# Fitting a minibinder to a bacterial dehydratase

The binder covers a mostly helical surface of its target, a putative bacterial pterin-4-alpha-carbinolamine dehydratase, where nonpolar side chains lie alongside polar and charged ones.

Target sequence: MTRRRLLDEHEIDELVEAHPRWRREGDRLVAVFDFADFTAAFAWMTAVALISERLDHHPDWSNSWNHVEVRLSTHSAGGVTDLDRAWVDAVEALELTPRT

Starting minibinder, 86 residues: MSENELILITANAVGFVVKAVEEGLSIEDAEKAFKNSDDPDLRRYYRRYKTFLKLAKEAPKFESKIKRRFISIGLSIINSLIKLIQ

In silico complex, binder last:
């Protein structure tokens, strides 16, 4: 089920306050994750890929060895939606903790 | 078994195979090396890999479509990675 409601500024502020790793960058949410090594990063990416499949919502991301950068928005809605919030909440609840 | 538990099992099973590839170890040698490693991450990778294989064998019987999907994705990643070893 795809959620398409744009979050207002207060909701985005609350989300970023709850998840300090994340910041608003224009119409996207952005976060950086660093892991102990590539294996930890890729294991985390695997878990995130599975969450993304469950939500039918996938980030724009890049990985360089132990470093992962994630950029997230709902392209069809032109901004950050309640689906992006659900995705961030689910990913931040993972028991695969990055170093940062 | 919850969906979240399966996600973590699958993720760590992939981690096991990634680590074996990184070390240039066969799956058999990685199992021997990681099972009793002093590194708890390596021990967890080993245990989760073994659990994942057991669940993958049982997956056709799972009623949950999403759980079967998780297993299918994990197997695809693992099988592709294993080709890098040999």
């Amino acid at each position: 089920m795809t959620r398409r409601r744009l979050l207002d500024e207060h909701e985005i502020d609350e989300l970023v306050e709850a998840h300090p790793r994340w910041r608003r960058e224009g119409d996207r949410l952005v976060a950086v994750f660093d892991f102990a090594d590539f294996t930890a990063a890729f294991a985390w990416m695997t878990a995130v890929a599975l969450i993304s499949e469950r939500l039918d919502h996938h980030p724009d991301w890049s990985n360089s060895w132990n470093h992962v950068e994630v950029r997230l928005s709902t392209h069809s809605a032109g901004g950050v939606t309640d689906l992006d919030r659900a995705w961030v909440d689910a990913v931040e609840a993972l028991e695969l903790t990055p170093r940062t | 078994m919850s969906e979240n538990e399966l996600i973590l099992i699958t993720a760590n099973a992939v981690g096991f195979v990634v680590k074996a590839v990184e070390e240039g170890l066969s799956i058999e040698d990685a199992e021997k090396a990681f099972k009793n490693s002093d590194d708890p991450d390596l021990r967890r990778y080993y245990r989760r890999y073994k659990t994942f294989l057991k669940l993958a064998k049982e997956a056709p019987k799972f009623e949950s479509k999403i759980k079967r999907r998780f297993i299918s994705i994990g197997l695809s990643i693992i099988n592709s990675l294993i080709k890098l070893i040999q």

All structures and outcomes here are computed predictions, with no confirmation by experiment. Each mutant is made from, and compared with, the best design so far, called the template.

## 1. What does Glu3→Met/Phe70→Asp do?

Result: Predicted binding is weaker. Met3 trades a salt bridge to target Arg54 for a backbone hydrogen bond, and binder Asn4 loses its hydrogen bond there. Asp70 gains a salt bridge to that arginine and binder Ile7 now lies against it, apparently without making up the loss.

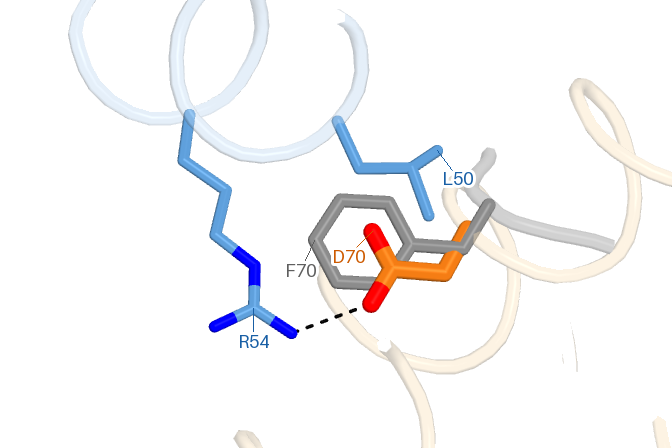
Phe70→Asp beside target Leu50 and Arg54, with the old side chain gray, the new one orange and target residues blue. Dashes in these pictures mark polar contacts in a single prediction; the text goes by what most predictions agree on, which may be fewer bonds.

## 2. How does Thr10→Ile/Gly15→Ala fare?

Result: This mutant comes out ahead in the prediction and becomes the template. Position 10 still meets target Leu50, and position 15 still grazes target Thr39 and Ala43. A more hydrophobic partner for the leucine could help, as could alanine steadying helix 1.

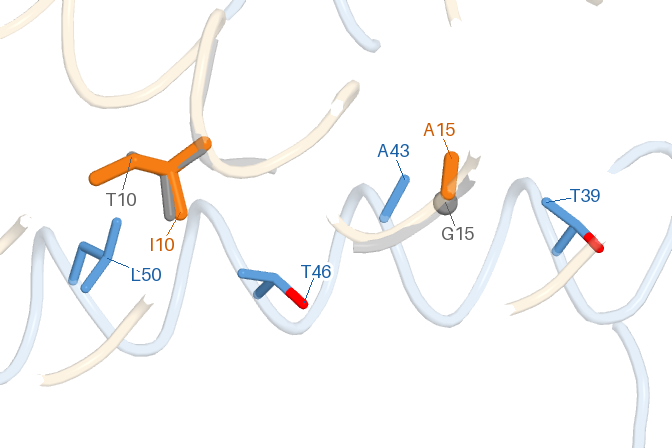
Thr10→Ile/Gly15→Ala with target Thr39, Ala43, Thr46 and Leu50.

## 3. What follows from Glu3→Asn/Asn4→Ser?

Result: The mutant is far less likely to bind, by the model, and cannot be placed reliably. Glu3 and Asn4 both bond to target Arg54 in the template, so lost charge and reach may be responsible.

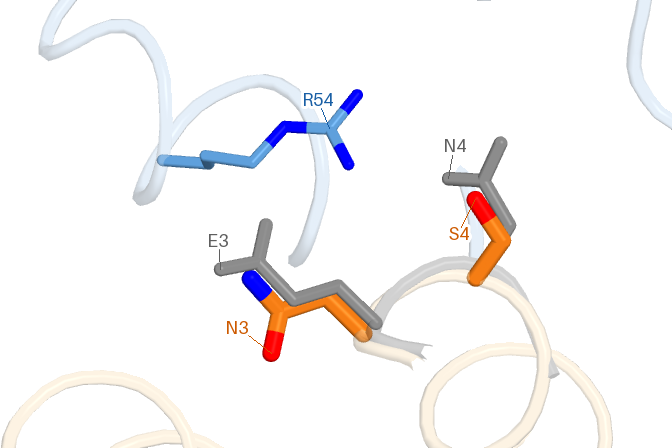
Glu3→Asn/Asn4→Ser near target Arg54.

## 4. What about Ala11→Pro/Val18→Pro?

Result: Predicted binding is far weaker, and the binder's placement is uncertain. In the template, Ala11 rests on target Ala47, and Val18 on target Phe38, Thr39 and Phe42. Proline lacks a backbone hydrogen-bond donor and probably distorts helix 1.

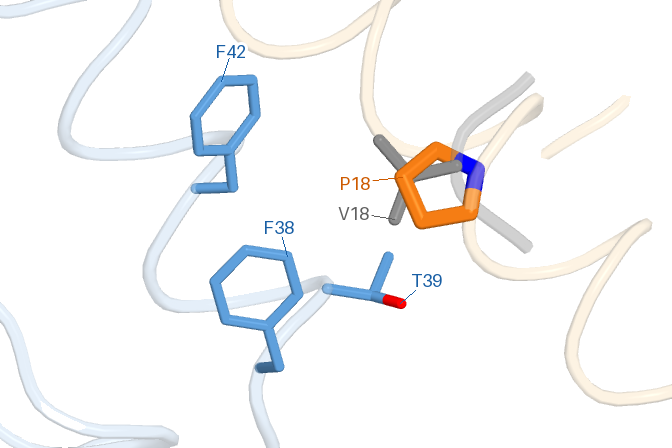
Val18→Pro laid onto the template's pose, with target Phe38, Thr39 and Phe42.

## 5. How does Leu8→Val/Ile73→Val compare?

Result: The modelled interaction gets weaker. Leu8 nestles against target Leu96, whereas Val8 only brushes target Leu94 and Glu95. Val73 keeps target Leu50, and binder Ala11 gains target Ala43. Either shortened side chain could loosen the fit.

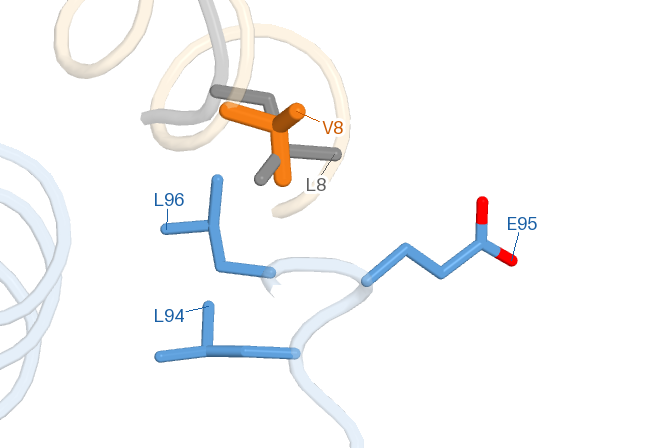
Leu8→Val with target Leu94, Glu95 and Leu96.

## 6. What does Ile73→Ala do?

Result: It comes out behind in the prediction. Alanine gives up isoleucine's contact with target Leu50, and binder Phe70 leaves target Arg54. This suggests that bulk at position 73 helps seat helix 4.

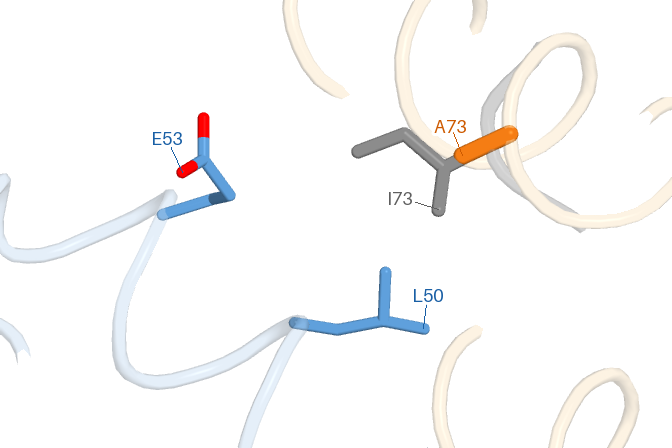
Ile73→Ala beside target Leu50 and Glu53.

## 7. What happens with Glu22→Val/Ile77→Leu?

Result: Predicted binding is much weaker. Valine cannot make Glu22's hydrogen bond to target Thr39, while position 77 skims target Phe42 and Thr46 as before. The lost bond is the likelier cause, though neither edit is tested alone.

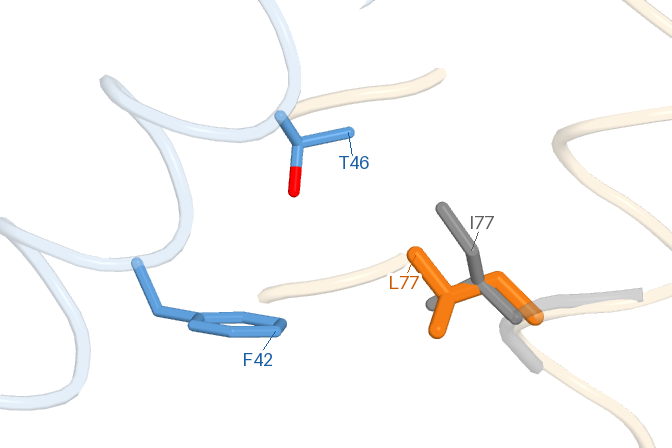
Ile77→Leu near target Phe42 and Thr46.

## 8. How does Ile66→Phe/Phe70→Lys fare?

Result: The mutant falls far behind in the prediction, with no dependable arrangement. The template's Phe70 covers target Leu50 and Arg54, and its Ile66 just reaches that arginine. Lysine may repel the arginine, or the new ring may crowd it.

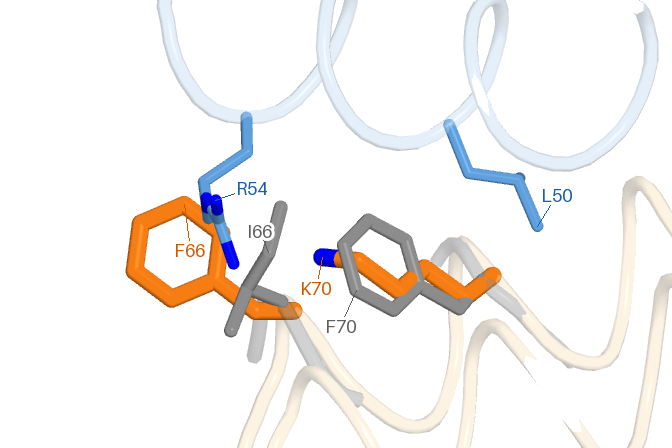
Ile66→Phe/Phe70→Lys with target Leu50 and Arg54.

## 9. What about Ile10→Val?

Result: Predicted binding is essentially unchanged, and the template keeps isoleucine. Valine also rests against target Leu50, so the extra carbon seems dispensable.

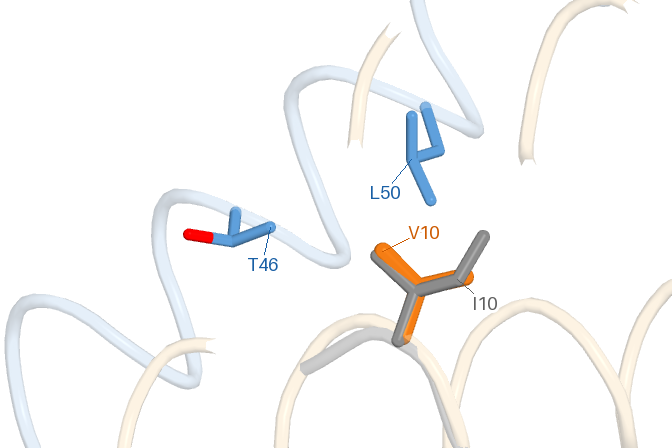
Ile10→Val beside target Thr46 and Leu50.

## 10. What does Arg48→Ser do?

Result: The modelled interaction gets stronger, and Ser48 joins the template. Neither side chain at this helix 3 position touches the target consistently, so contacts do not explain the gain.

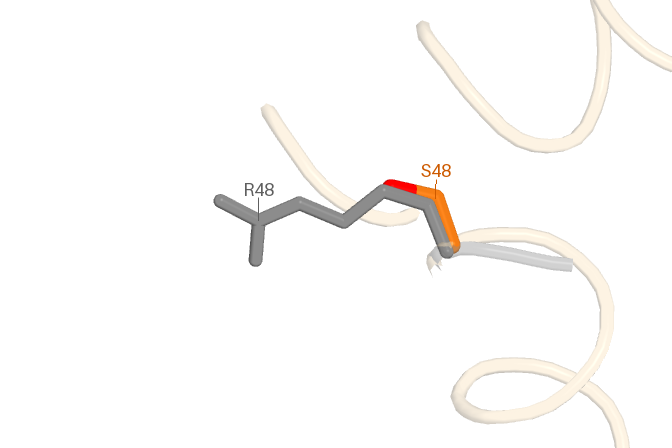
Arg48→Ser, with no target residue near enough to draw.

## 11. How does Tyr45→Asn/Phe70→Leu compare?

Result: The mutant is much less likely to bind, by the model, which cannot settle its position. In the template, Tyr45 on helix 3 meets target Thr39, and Phe70 meets target Leu50 and Arg54. Losing either broad aromatic surface could matter.

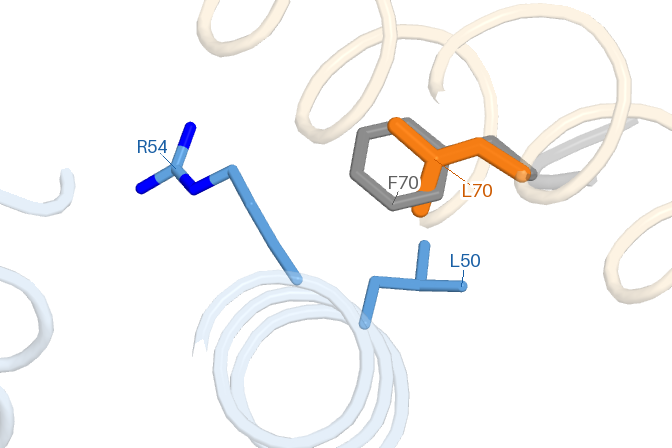
Phe70→Leu with target Leu50 and Arg54.

## 12. What follows from Asn4→Asp/Ser76→Lys?

Result: Predicted binding is stronger, and both edits are kept. Position 4's hydrogen bond to target Arg54 becomes a salt bridge, while position 76 has no lasting contact before or after. The added charge pairing is a plausible cause, but Lys76 may contribute.

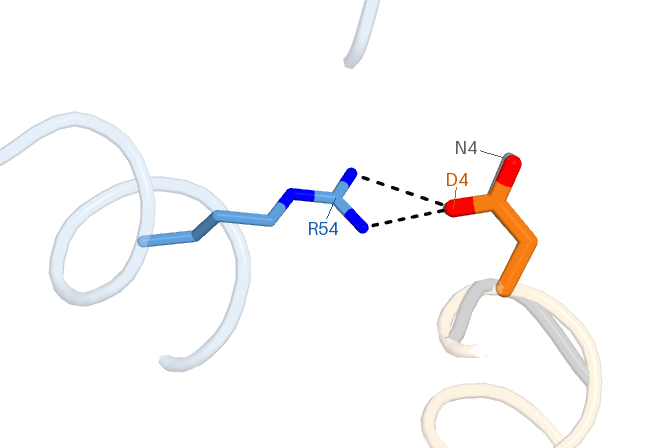
Asn4→Asp beside target Arg54.

## 13. What happens with Glu3→Arg?

Result: The modelled interaction gets far weaker. A positive charge now sits near target Arg54 in place of a salt bridge. Binder Asp4 also loses its bridge, and binder Ala11 leaves target Ala47, suggesting that repulsion shifts helix 1.

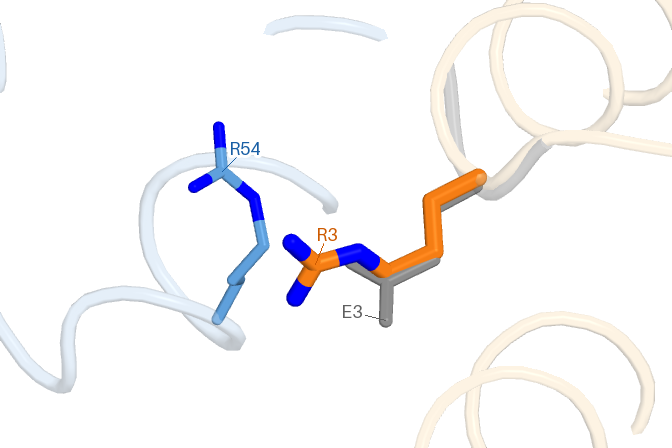
Glu3→Arg beside target Arg54.

## 14. How does Ala15→Ile/Phe70→Arg fare?

Result: It comes out far behind in the prediction, and its docking is unreliable. Isoleucine may be too large where Ala15 grazes target Thr39 and Ala43. Arg70 replaces the ring lying on target Leu50 and Arg54 and could repel the latter.

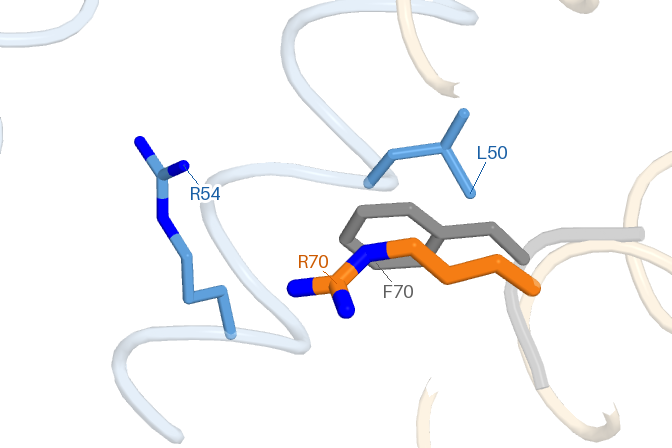
Phe70→Arg with target Leu50 and Arg54.

## 15. What does Lys19→Phe do?

Result: Predicted binding is much weaker. The template's Lys19 forms a salt bridge with Asp37 in a target loop, whereas phenylalanine only brushes target Thr39. That glancing contact seems a poor substitute for the charge pair.

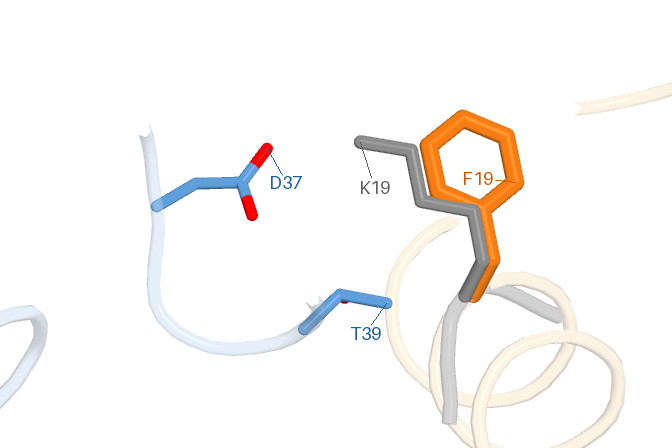
Lys19→Phe with target Asp37 and Thr39.

## 16. What about Ile10→Val/Ala56→Lys?

Result: This mutant is more likely to bind, by the model, and becomes the template. Position 10 stays against target Leu50, and position 56 on helix 3 makes no consistent contact either way. Valine alone is neutral in mutant 9, on an earlier template, which points tentatively to Lys56, though contacts offer no explanation.

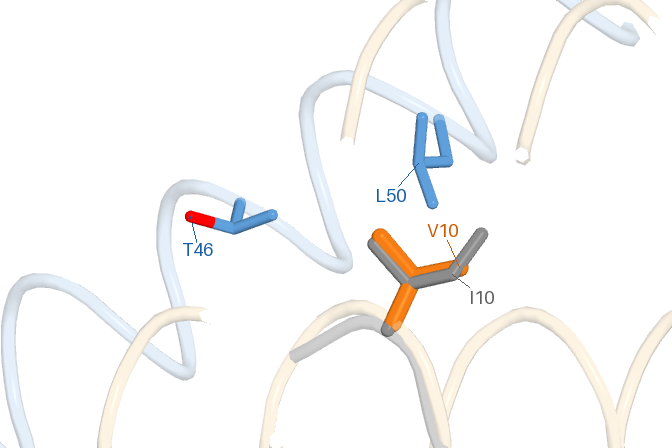
Ile10→Val with target Thr46 and Leu50.

## 17. How does Val10→Leu/Ala11→His compare?

Result: The modelled interaction gets much weaker, leaving the binder's position in doubt. In the template, Val10 meets target Leu50, and Ala11 lies against target Thr46 and Ala47. Histidine probably needs more room than that spot allows, although leucine may share the blame.

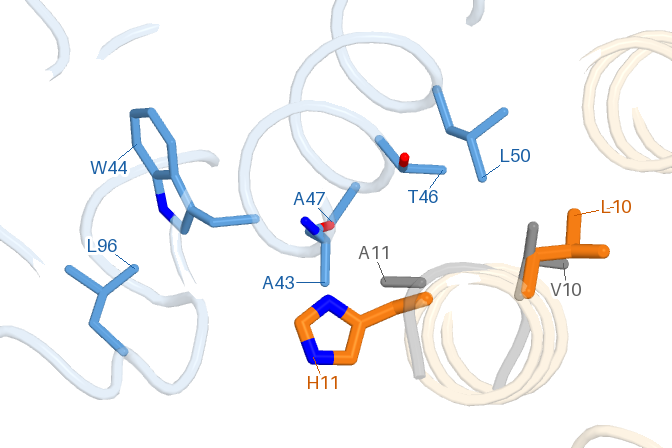
Val10→Leu/Ala11→His with target Ala43, Trp44, Thr46, Ala47, Leu50 and Leu96.

## 18. What happens with Glu22→Asp/Phe70→Gln?

Result: Predicted binding is far weaker. Asp22 keeps the charge but loses the hydrogen bond to target Thr39, perhaps because it is shorter. Gln70 retains target Leu50 but not the ring's contact with target Arg54. Either loss could account for the drop.

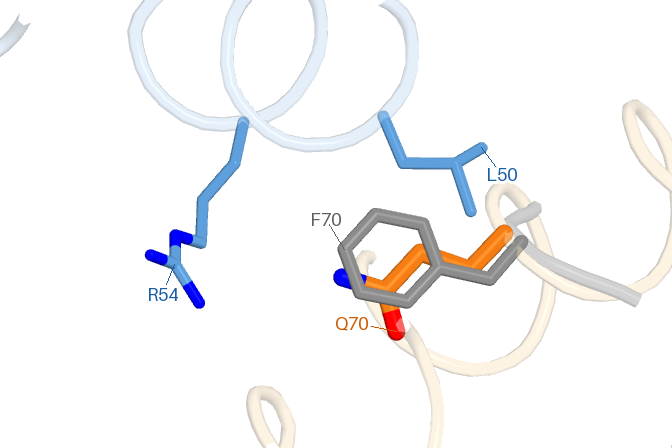
Phe70→Gln beside target Leu50 and Arg54.

## 19. What follows from Ala15→Leu/Ile73→Val?

Result: The mutant lands far behind in the prediction, without a trustworthy placement. Leucine may crowd target Thr39 and Ala43, which Ala15 only grazes, while valine trims the side chain facing target Leu50. Val73 also appears in the milder setback of mutant 5, making Leu15 the stronger suspect.

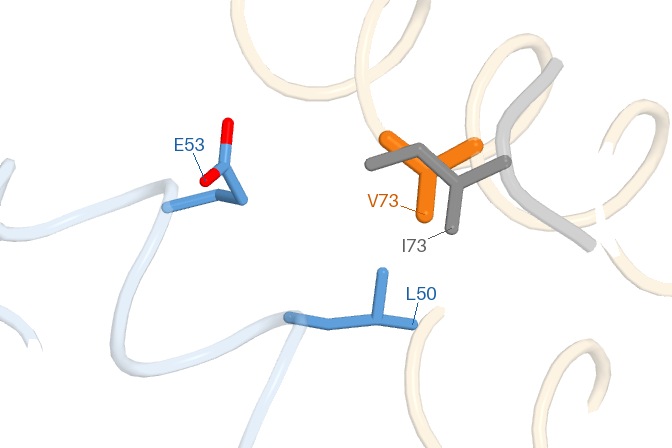
Ile73→Val near target Leu50 and Glu53.

## Which design is best overall?

Mutant 16 leads, with a confidently modelled interface and predicted binding far stronger than the starting design's. It carries Asn4→Asp/Thr10→Val/Gly15→Ala/Arg48→Ser/Ala56→Lys/Ser76→Lys.

Final sequence: MSEDELILIVANAVAFVVKAVEEGLSIEDAEKAFKNSDDPDLRRYYRSYKTFLKLKKEAPKFESKIKRRFISIGLKIINSLIKLIQ

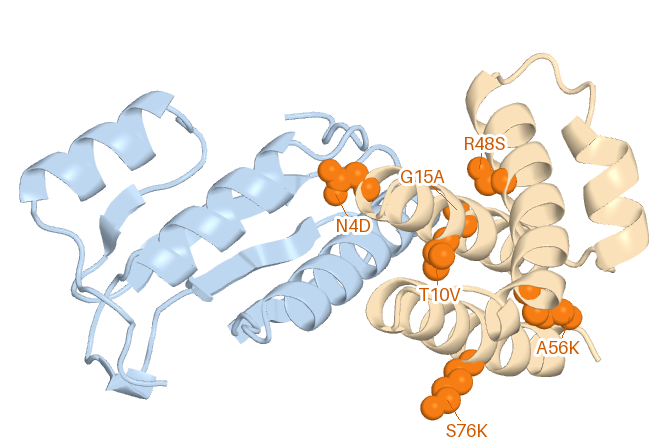
The final complex, with the target pale blue, the binder pale orange and side chains that differ from the start as orange spheres.

## What does this target want from a binder?

The predictions favor a nonpolar face on helix 1. Binder Ile7, Val10, Ala11, Val14 and Val18 cover the target stretch from Phe38 to Leu50, and binder Leu8 reaches target Leu96. Position 10 accepts valine or isoleucine, while positions 11 and 15 appear to suit alanine. Larger hydrophobic side chains complete the face: binder Phe70 and Ile73 on target Leu50, binder Ile66 and Phe70 on target Arg54, and binder Tyr45 on target Thr39.

Around that face, they favor matched polar partners. Binder Glu3 and Asp4 pair with target Arg54, and binder Glu22 bonds to target Thr39. Binder Arg69 pairs with target Glu53, though no mutant tests it. Binder Lys19 seems worth keeping, even though its bridge to target Asp37 is not among the final contacts.

The predictions argue against positive charge beside target Arg54 and, in the binder, against proline in helix 1, bulk at positions 11 and 15, and shortening Ile73. Every mutant replacing binder Phe70 or Glu22 also falls behind, although these, like the proline and bulky edits, always come paired with another change.